Student: Which surface of the target does the binder cover?

Tutor: The target is a putative snRNP Sm-like protein from Thermoprotei. The binder, an 84-residue minibinder, covers its N-terminal helix and the neighbouring strand near its C-terminus, a largely hydrophobic surface. All structures and binding changes here are computed, not measured.

Student: Here is the target sequence: MSEMSKCLATLGATLQDSIGKRVLVKLRDGHEIRGVLKSFDQHVNLLLEDAEEVIDNNVLKRGTMIVRGENVLFISPT

And the starting binder: SRQEALEKFPSFMEELRRALKGDKDRLRFMIRLFRVEKALMRDPREALRLVRELLEDVAARKGEGSEAYKVVKRAYEAVKAVAQ

A model of the two together, with the target as the first chain:
């Protein structure tokens, strides 16, 4: 019955190492967002600061934004 | 059973984390495995689709001989047993 909390804790510990660092987030629609990871939750909703989104070779400054976990394909360091 | 498969996921995740120490794809694969676990709670066939896709991507990026592949293969087998 603690399997879910241990699994989440392991993922969370790994995500915690990226807090305060710029990450690249790939979205389900193929677009990418780069920003400083400030926080996350159990659904992998992400709070990013100084976020920039790349769409069709254009860079859109997003500032502080939330990326909903359902749209995240992956997160990688930059 | 589904419960038995779910009880294995914490160890799968910890093993995957260790197998990918220092790897740029560590979070990529860990997040996907977490989503397989979440799907398994609701819809075993969706979990099977997700873990199959994950296994293929790990094979493509790290090879079938990698420790990451071996861990995800065991997760795949556990989910497959429930979804069938």
């Amino acid at each position: 019955m603690s399997e879910m909390s241990k699994c989440l804790a392991t993922l969370g510990a790994t995500l915690q190492d990226s807090i305060g660092k710029r990450v690249l987030v790939k979205l389900r629609d193929g677009h990418e967002i780069r920003g400083v990871l400030k926080s996350f939750d159990q659904h992998v909703n992400l709070l990013l600061e100084d976020a920039e989104e790349v769409i069709d070779n254009n860079v859109l400054k997003r500032g502080t934004m939330i990326v909903r976990g359902e749209n995240v394909l992956f997160i990688s360091p930059t | 059973s589904r419960q038995e498969a779910l009880e294995k996921f914490p160890s799968f995740m910890e093993e995957l984390r260790r197998a990918l120490k220092g790897d740029k794809d560590r979070l990529r694969f860990m997040i996907r495995l977490f989503r397989v676990e979440k799907a398994l709670m609701r819809d075993p066939r969706e979990a099977l689709r997700l873990v199959r896709e994950l296994l293929e991507d790990v094979a493509a990026r790290k090879g079938e001989g990698s420790e990451a592949y071996k861990v995800v293969k065991r997760a795949y087998e556990a989910v497959k047993a429930v979804a069938q």

With that as the baseline, does replacing Ile31 with Glu and Phe34 with Tyr make binding tighter or looser?

Tutor: Far looser, by prediction, with no reliable pose. In helix 2, Ile31 lies against target Leu11 and Ile75, and Phe34 against Leu8 and Leu11. Burying a charge and a hydroxyl there is probably costly, though their effects cannot be separated.

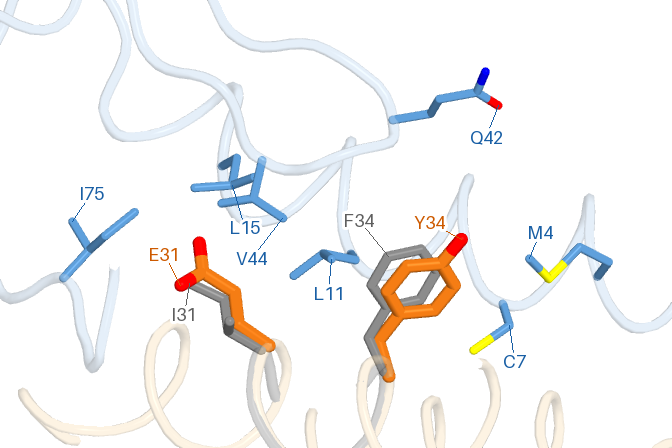
Ile31 to Glu and Phe34 to Tyr, overlaid on the earlier pose near target Leu11 and Ile75, with old side chains gray, new ones orange and target residues blue. Only one of the repeated predictions is pictured each time, with dashes for its possible hydrogen bonds; the text follows the consensus of the predictions, so the two can differ.

Student: With Arg26 to Ala and Arg28 to Glu, does the binder hold on differently?

Tutor: Not really, in the prediction. Position 26 only grazes target Thr14 either way, and Glu28 rests on target Phe74 as the arginine does. Neither positive charge seems essential here.

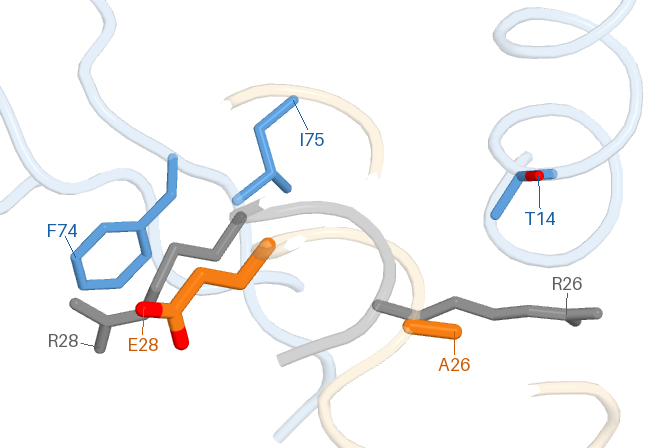
Arg26 to Ala and Arg28 to Glu, with target Thr14 and Phe74.

Student: Is Glu7 to Leu likely to harm binding?

Tutor: No, it is predicted to be neutral. Glu7, in helix 1, touches the like-charged target Glu3. Leucine removes that repulsion but makes no lasting contact itself.

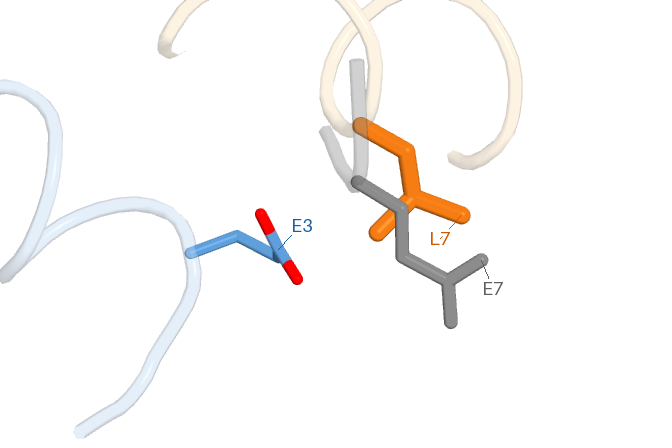
Glu7 to Leu, with target Glu3.

Student: Does Leu27 to Phe bind more tightly or more loosely?

Tutor: More loosely, the prediction says. The ring keeps leucine's contacts with target Thr14, Leu15 and Ile75 and adds Pro77. The contacts leave the loss unexplained, though a rigid ring may fit less well.

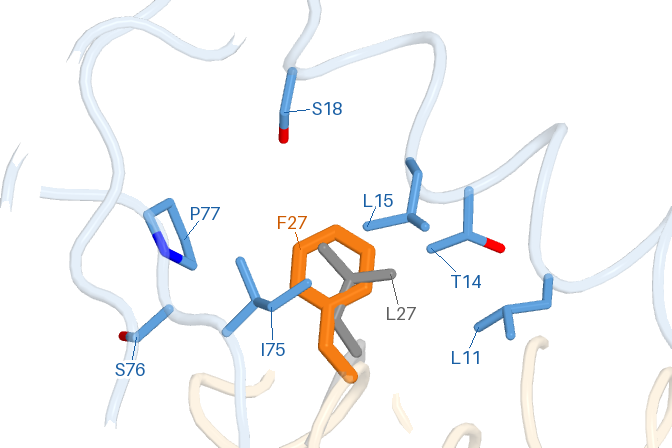
Leu27 to Phe, with target Thr14, Leu15, Ile75 and Pro77.

Student: Does Ile31 to Trp change the hold?

Tutor: Yes, the predicted hold is far better, and this becomes the baseline. Tryptophan keeps target Leu11 and Ile75, adds Val44, Val72 and Phe74, and hydrogen-bonds to the Val72 backbone. It apparently fills a pocket that isoleucine leaves partly empty. Binder Arg28 gains a backbone-to-backbone hydrogen bond with target Ile75, while binder Arg35 trades its bonds to the Gly69 and Val72 backbones for packing on Leu73.

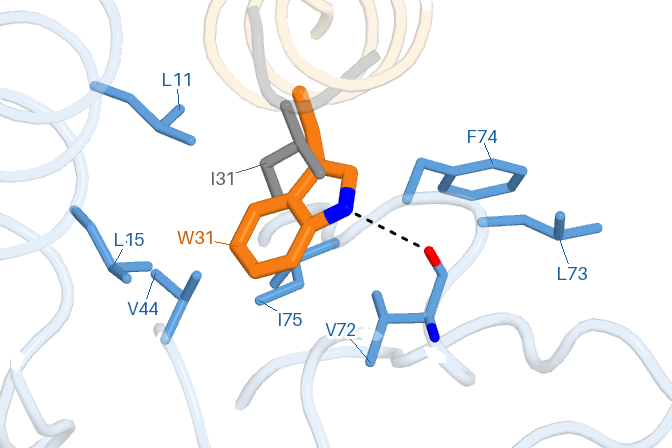
Ile31 to Trp, with target Leu11, Val44, Val72, Phe74 and Ile75.

Student: Is Leu27 to Phe with Glu37 to Asn harmful?

Tutor: Yes, predicted to be very harmful. Phe27 gains target Ser18 and Pro77 but leaves Ile75, and binder Met30 loses target Thr10 and Leu11. Asn37 still touches target Cys7. The ring may disturb helix 2's seating, though asparagine, a poor helix former, could contribute.

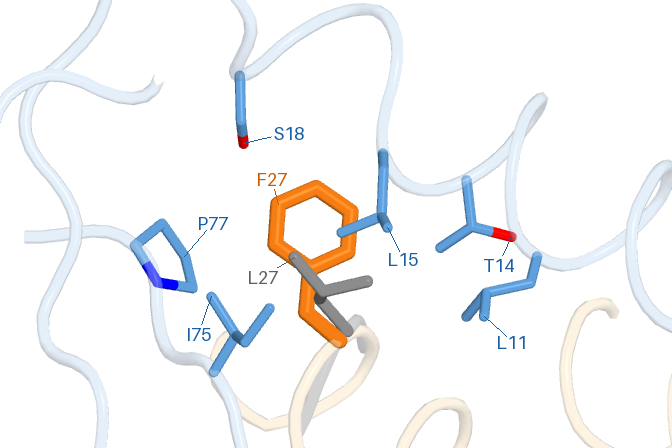
Leu27 to Phe, with target Thr14, Leu15, Ser18 and Pro77.

Student: Is binding tighter or looser with Arg32 to Phe and Arg35 to Asn?

Tutor: It is modelled as looser. Position 32 shifts from target Phe74 to Leu73. Asn35 replaces a repulsion from target Arg28 with a hydrogen bond, and also bonds to the Val72 and Leu73 backbones. These look favorable, so the loss has no clear explanation.

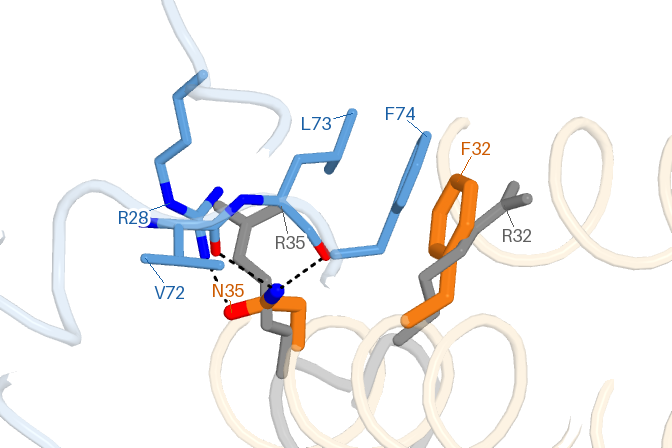
Arg32 to Phe and Arg35 to Asn, with target Arg28, Val72, Leu73 and Phe74.

Student: How is the hold with binder Arg28 to Asp and Arg35 to Glu?

Tutor: Much weaker, as computed. Asp28 keeps the contacts with target Phe74 and Ile75, and Glu35 gives up Leu73 for a salt bridge with target Arg28. Complementary charge evidently does not guarantee a gain, and either replacement could be responsible.

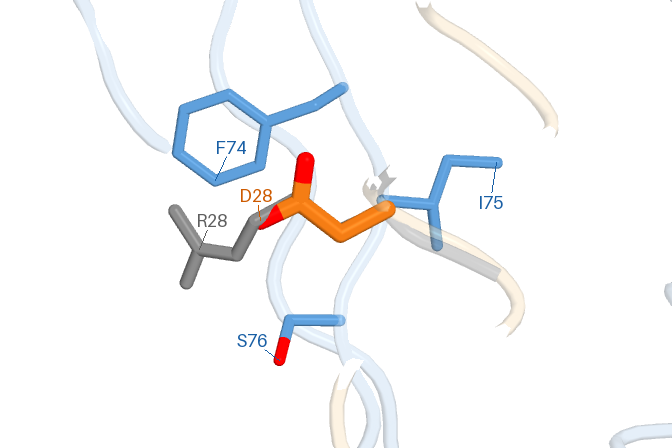
Binder Arg28 to Asp, with target Phe74, Ile75 and Ser76.

Student: Would Pro10 to Phe with Trp31 to Tyr do harm?

Tutor: Yes, a large loss is expected. Position 10 keeps target Lys6 but loses Cys7. Tyr31 occupies the pocket, but hydrogen-bonds to the backbone of target Gly69 instead of Val72. Its smaller ring may fit less well, although the effect is not isolated.

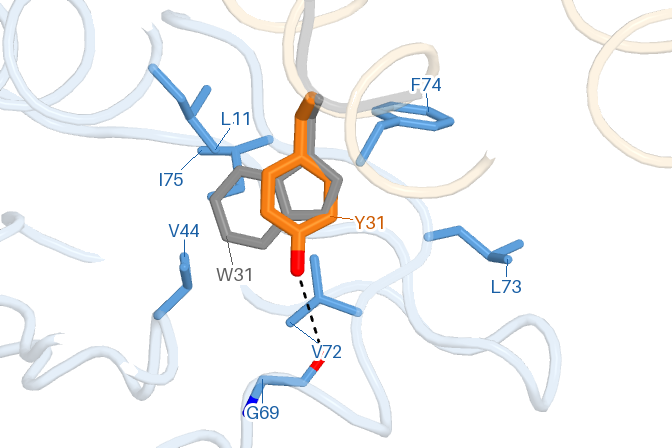
Trp31 to Tyr, with target Leu11, Gly69, Val72 and Phe74.

Student: Does Arg52 to Glu tighten or loosen binding?

Tutor: Neither; predicted binding is about the same. This helix 3 position has no persistent target contact with either charge.

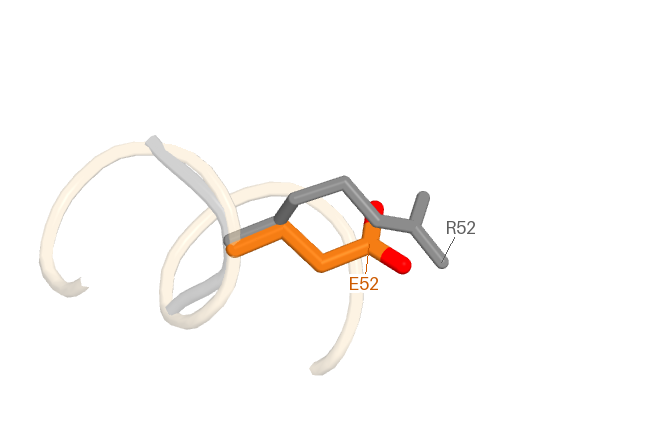
Arg52 to Glu, with no target residue close enough to show.

Student: Does Arg17 to Ala alter the grip?

Tutor: Yes, the modelled grip weakens. Arg17 reaches from helix 1 to target Thr10, which alanine hardly meets, and binder Leu27 loses target Thr14. The long side chain probably helps seat this edge.

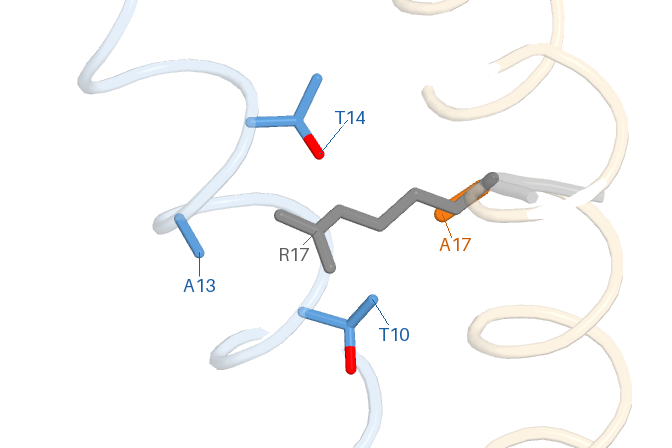
Arg17 to Ala, with target Thr10, Ala13 and Thr14.

Student: Is Glu14 to Asp harmful?

Tutor: No, likely neutral by prediction. Packing against target Thr10 becomes a hydrogen bond to it, apparently an even trade.

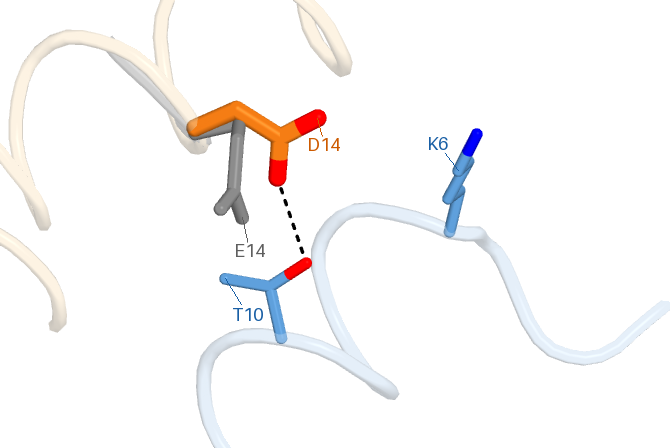
Glu14 to Asp, with target Lys6 and Thr10.

Student: Do Trp31 to Phe and Arg32 to Met bind more tightly or more loosely?

Tutor: More loosely, in the model. Phe31 retains the hydrophobic contacts, but its ring cannot hydrogen-bond to target Val72. Met32 only brushes target Leu73 and Phe74, where arginine rests on Phe74. Either change may matter.

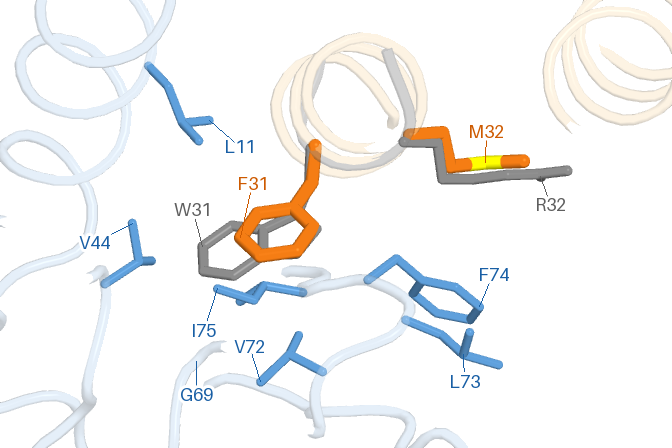
Trp31 to Phe and Arg32 to Met, with target Val72, Leu73 and Phe74.

Student: What happens to the hold with Glu14 to Pro and Met41 to Gln?

Tutor: It is predicted to improve, and both replacements enter the baseline. Position 14 moves from target Thr10 to Lys6, which binder Pro10 releases, and Trp31 gains target Leu15. Neither Met41 nor Gln41 contacts the target steadily. Proline might reshape helix 1, but neither replacement can be credited alone.

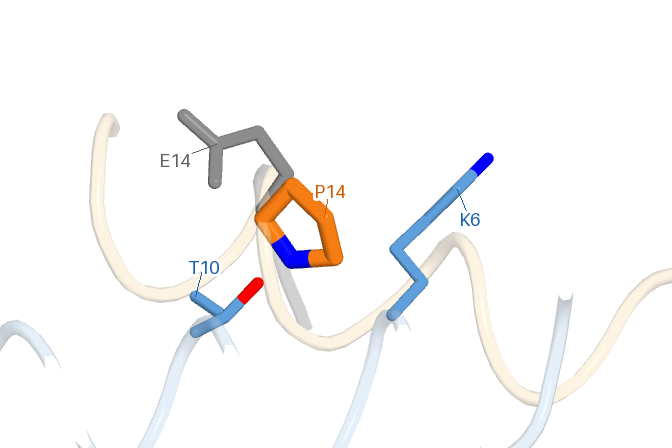
Glu14 to Pro, with target Lys6 and Thr10.

Student: Is Lys8 to Leu likely to hurt?

Tutor: Yes, it is computed to be harmful. Neither side chain has a stable target contact, but binder Pro14 loses target Lys6, suggesting an indirect effect through helix 1.

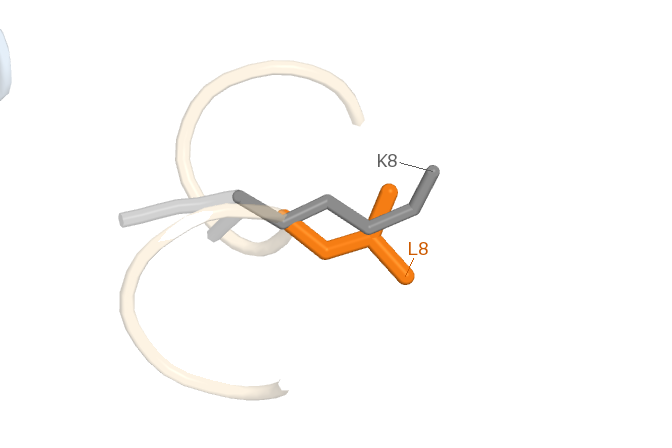
Lys8 to Leu, with no target residue near enough to draw.

Student: Is the variant with Lys24 to Phe and Trp31 to Val tighter or looser?

Tutor: Far looser, by prediction. Phe24, in a loop, settles on target Pro77, which lysine only skims. Val31 keeps just target Phe74 and Ile75, losing the rest of the pocket and the Val72 hydrogen bond. That emptied pocket is the likelier cause.

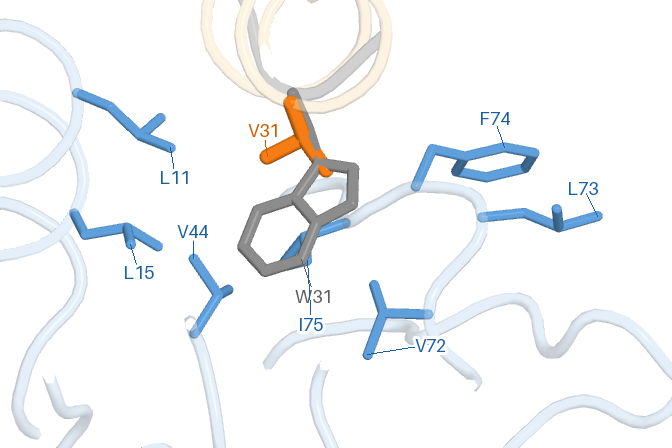
Trp31 to Val, with target Leu11, Val44, Val72, Phe74 and Ile75.

Student: Does Ala60 to Arg change the hold?

Tutor: Not appreciably, in the prediction. Both residues, in helix 3, stay out of regular contact with the target.

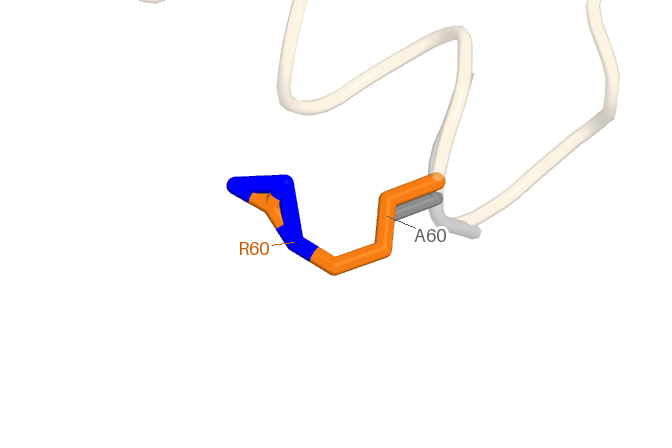
Ala60 to Arg, with no target residue close enough to appear.

Student: Is Met30 to Ile with Glu37 to Phe harmful?

Tutor: No, it is predicted to be beneficial, and both replacements are kept. Ile30 retains target Leu11 and Thr14 but loses Thr10. Phe37 extends from target Cys7 to Glu3 and Met4, and binder Arg17 gains target Ala13. Covering the start of the target helix with a ring instead of an acid plausibly helps, though Ile30 may contribute.

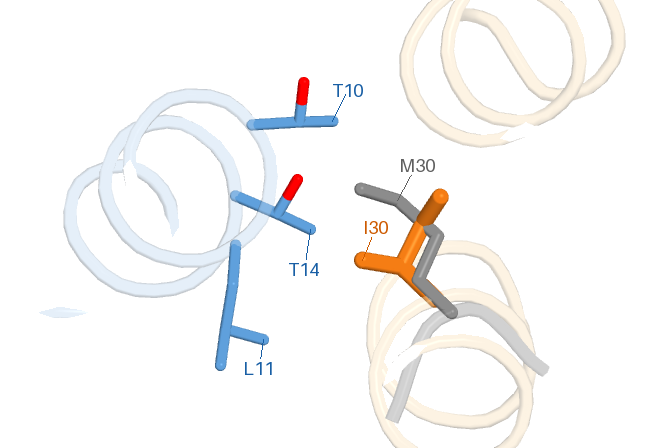
Met30 to Ile, with target Thr10, Leu11 and Thr14.

Student: Which design is best overall?

Tutor: That last variant, with a confidently modelled interface and far better predicted binding than the start. It carries Glu14 to Pro, Met30 to Ile, Ile31 to Trp, Glu37 to Phe and Met41 to Gln.

Its sequence is: SRQEALEKFPSFMPELRRALKGDKDRLRFIWRLFRVFKALQRDPREALRLVRELLEDVAARKGEGSEAYKVVKRAYEAVKAVAQ

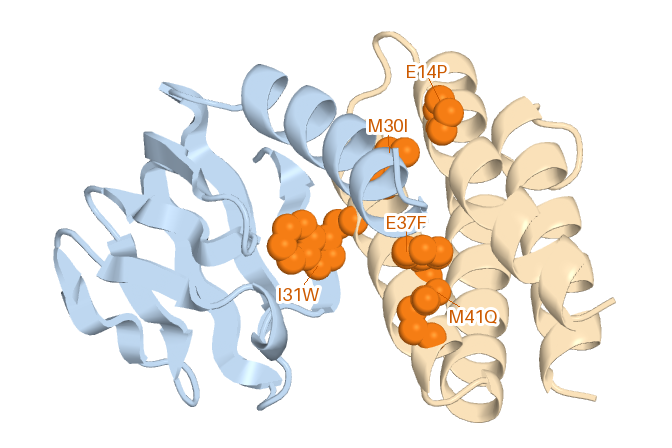
The final complex, with the target pale blue, the binder pale orange and side chains that differ from the start as orange spheres.

Student: What does this target want from a binder?

Tutor: The predictions favor a hydrophobic face on helix 2, centred on Trp31, which fills the pocket lined by target Leu11, Leu15, Val44, Val72 and Phe74 and hydrogen-bonds to the Val72 backbone. Around it, they favor leucine at 27, an aliphatic residue at 30, and phenylalanines at 34 and 37 along the target helix, though the last three positions are never varied alone.

At the edges, they favor a long side chain at 17, where the final arginine hydrogen-bonds to target Thr14 and forms a salt bridge with Asp17. They also favor keeping binder Lys8, Arg32 and Arg35, the two arginines on evidence from paired replacements only. Binder positions 7, 52 and 60 tolerate the changes tried.

They argue against a smaller or charged residue at 31, phenylalanine at 27, and the acidic pair of Asp28 and Glu35. An added hydrogen bond or salt bridge at the rim is not, by itself, a reason to expect tighter binding.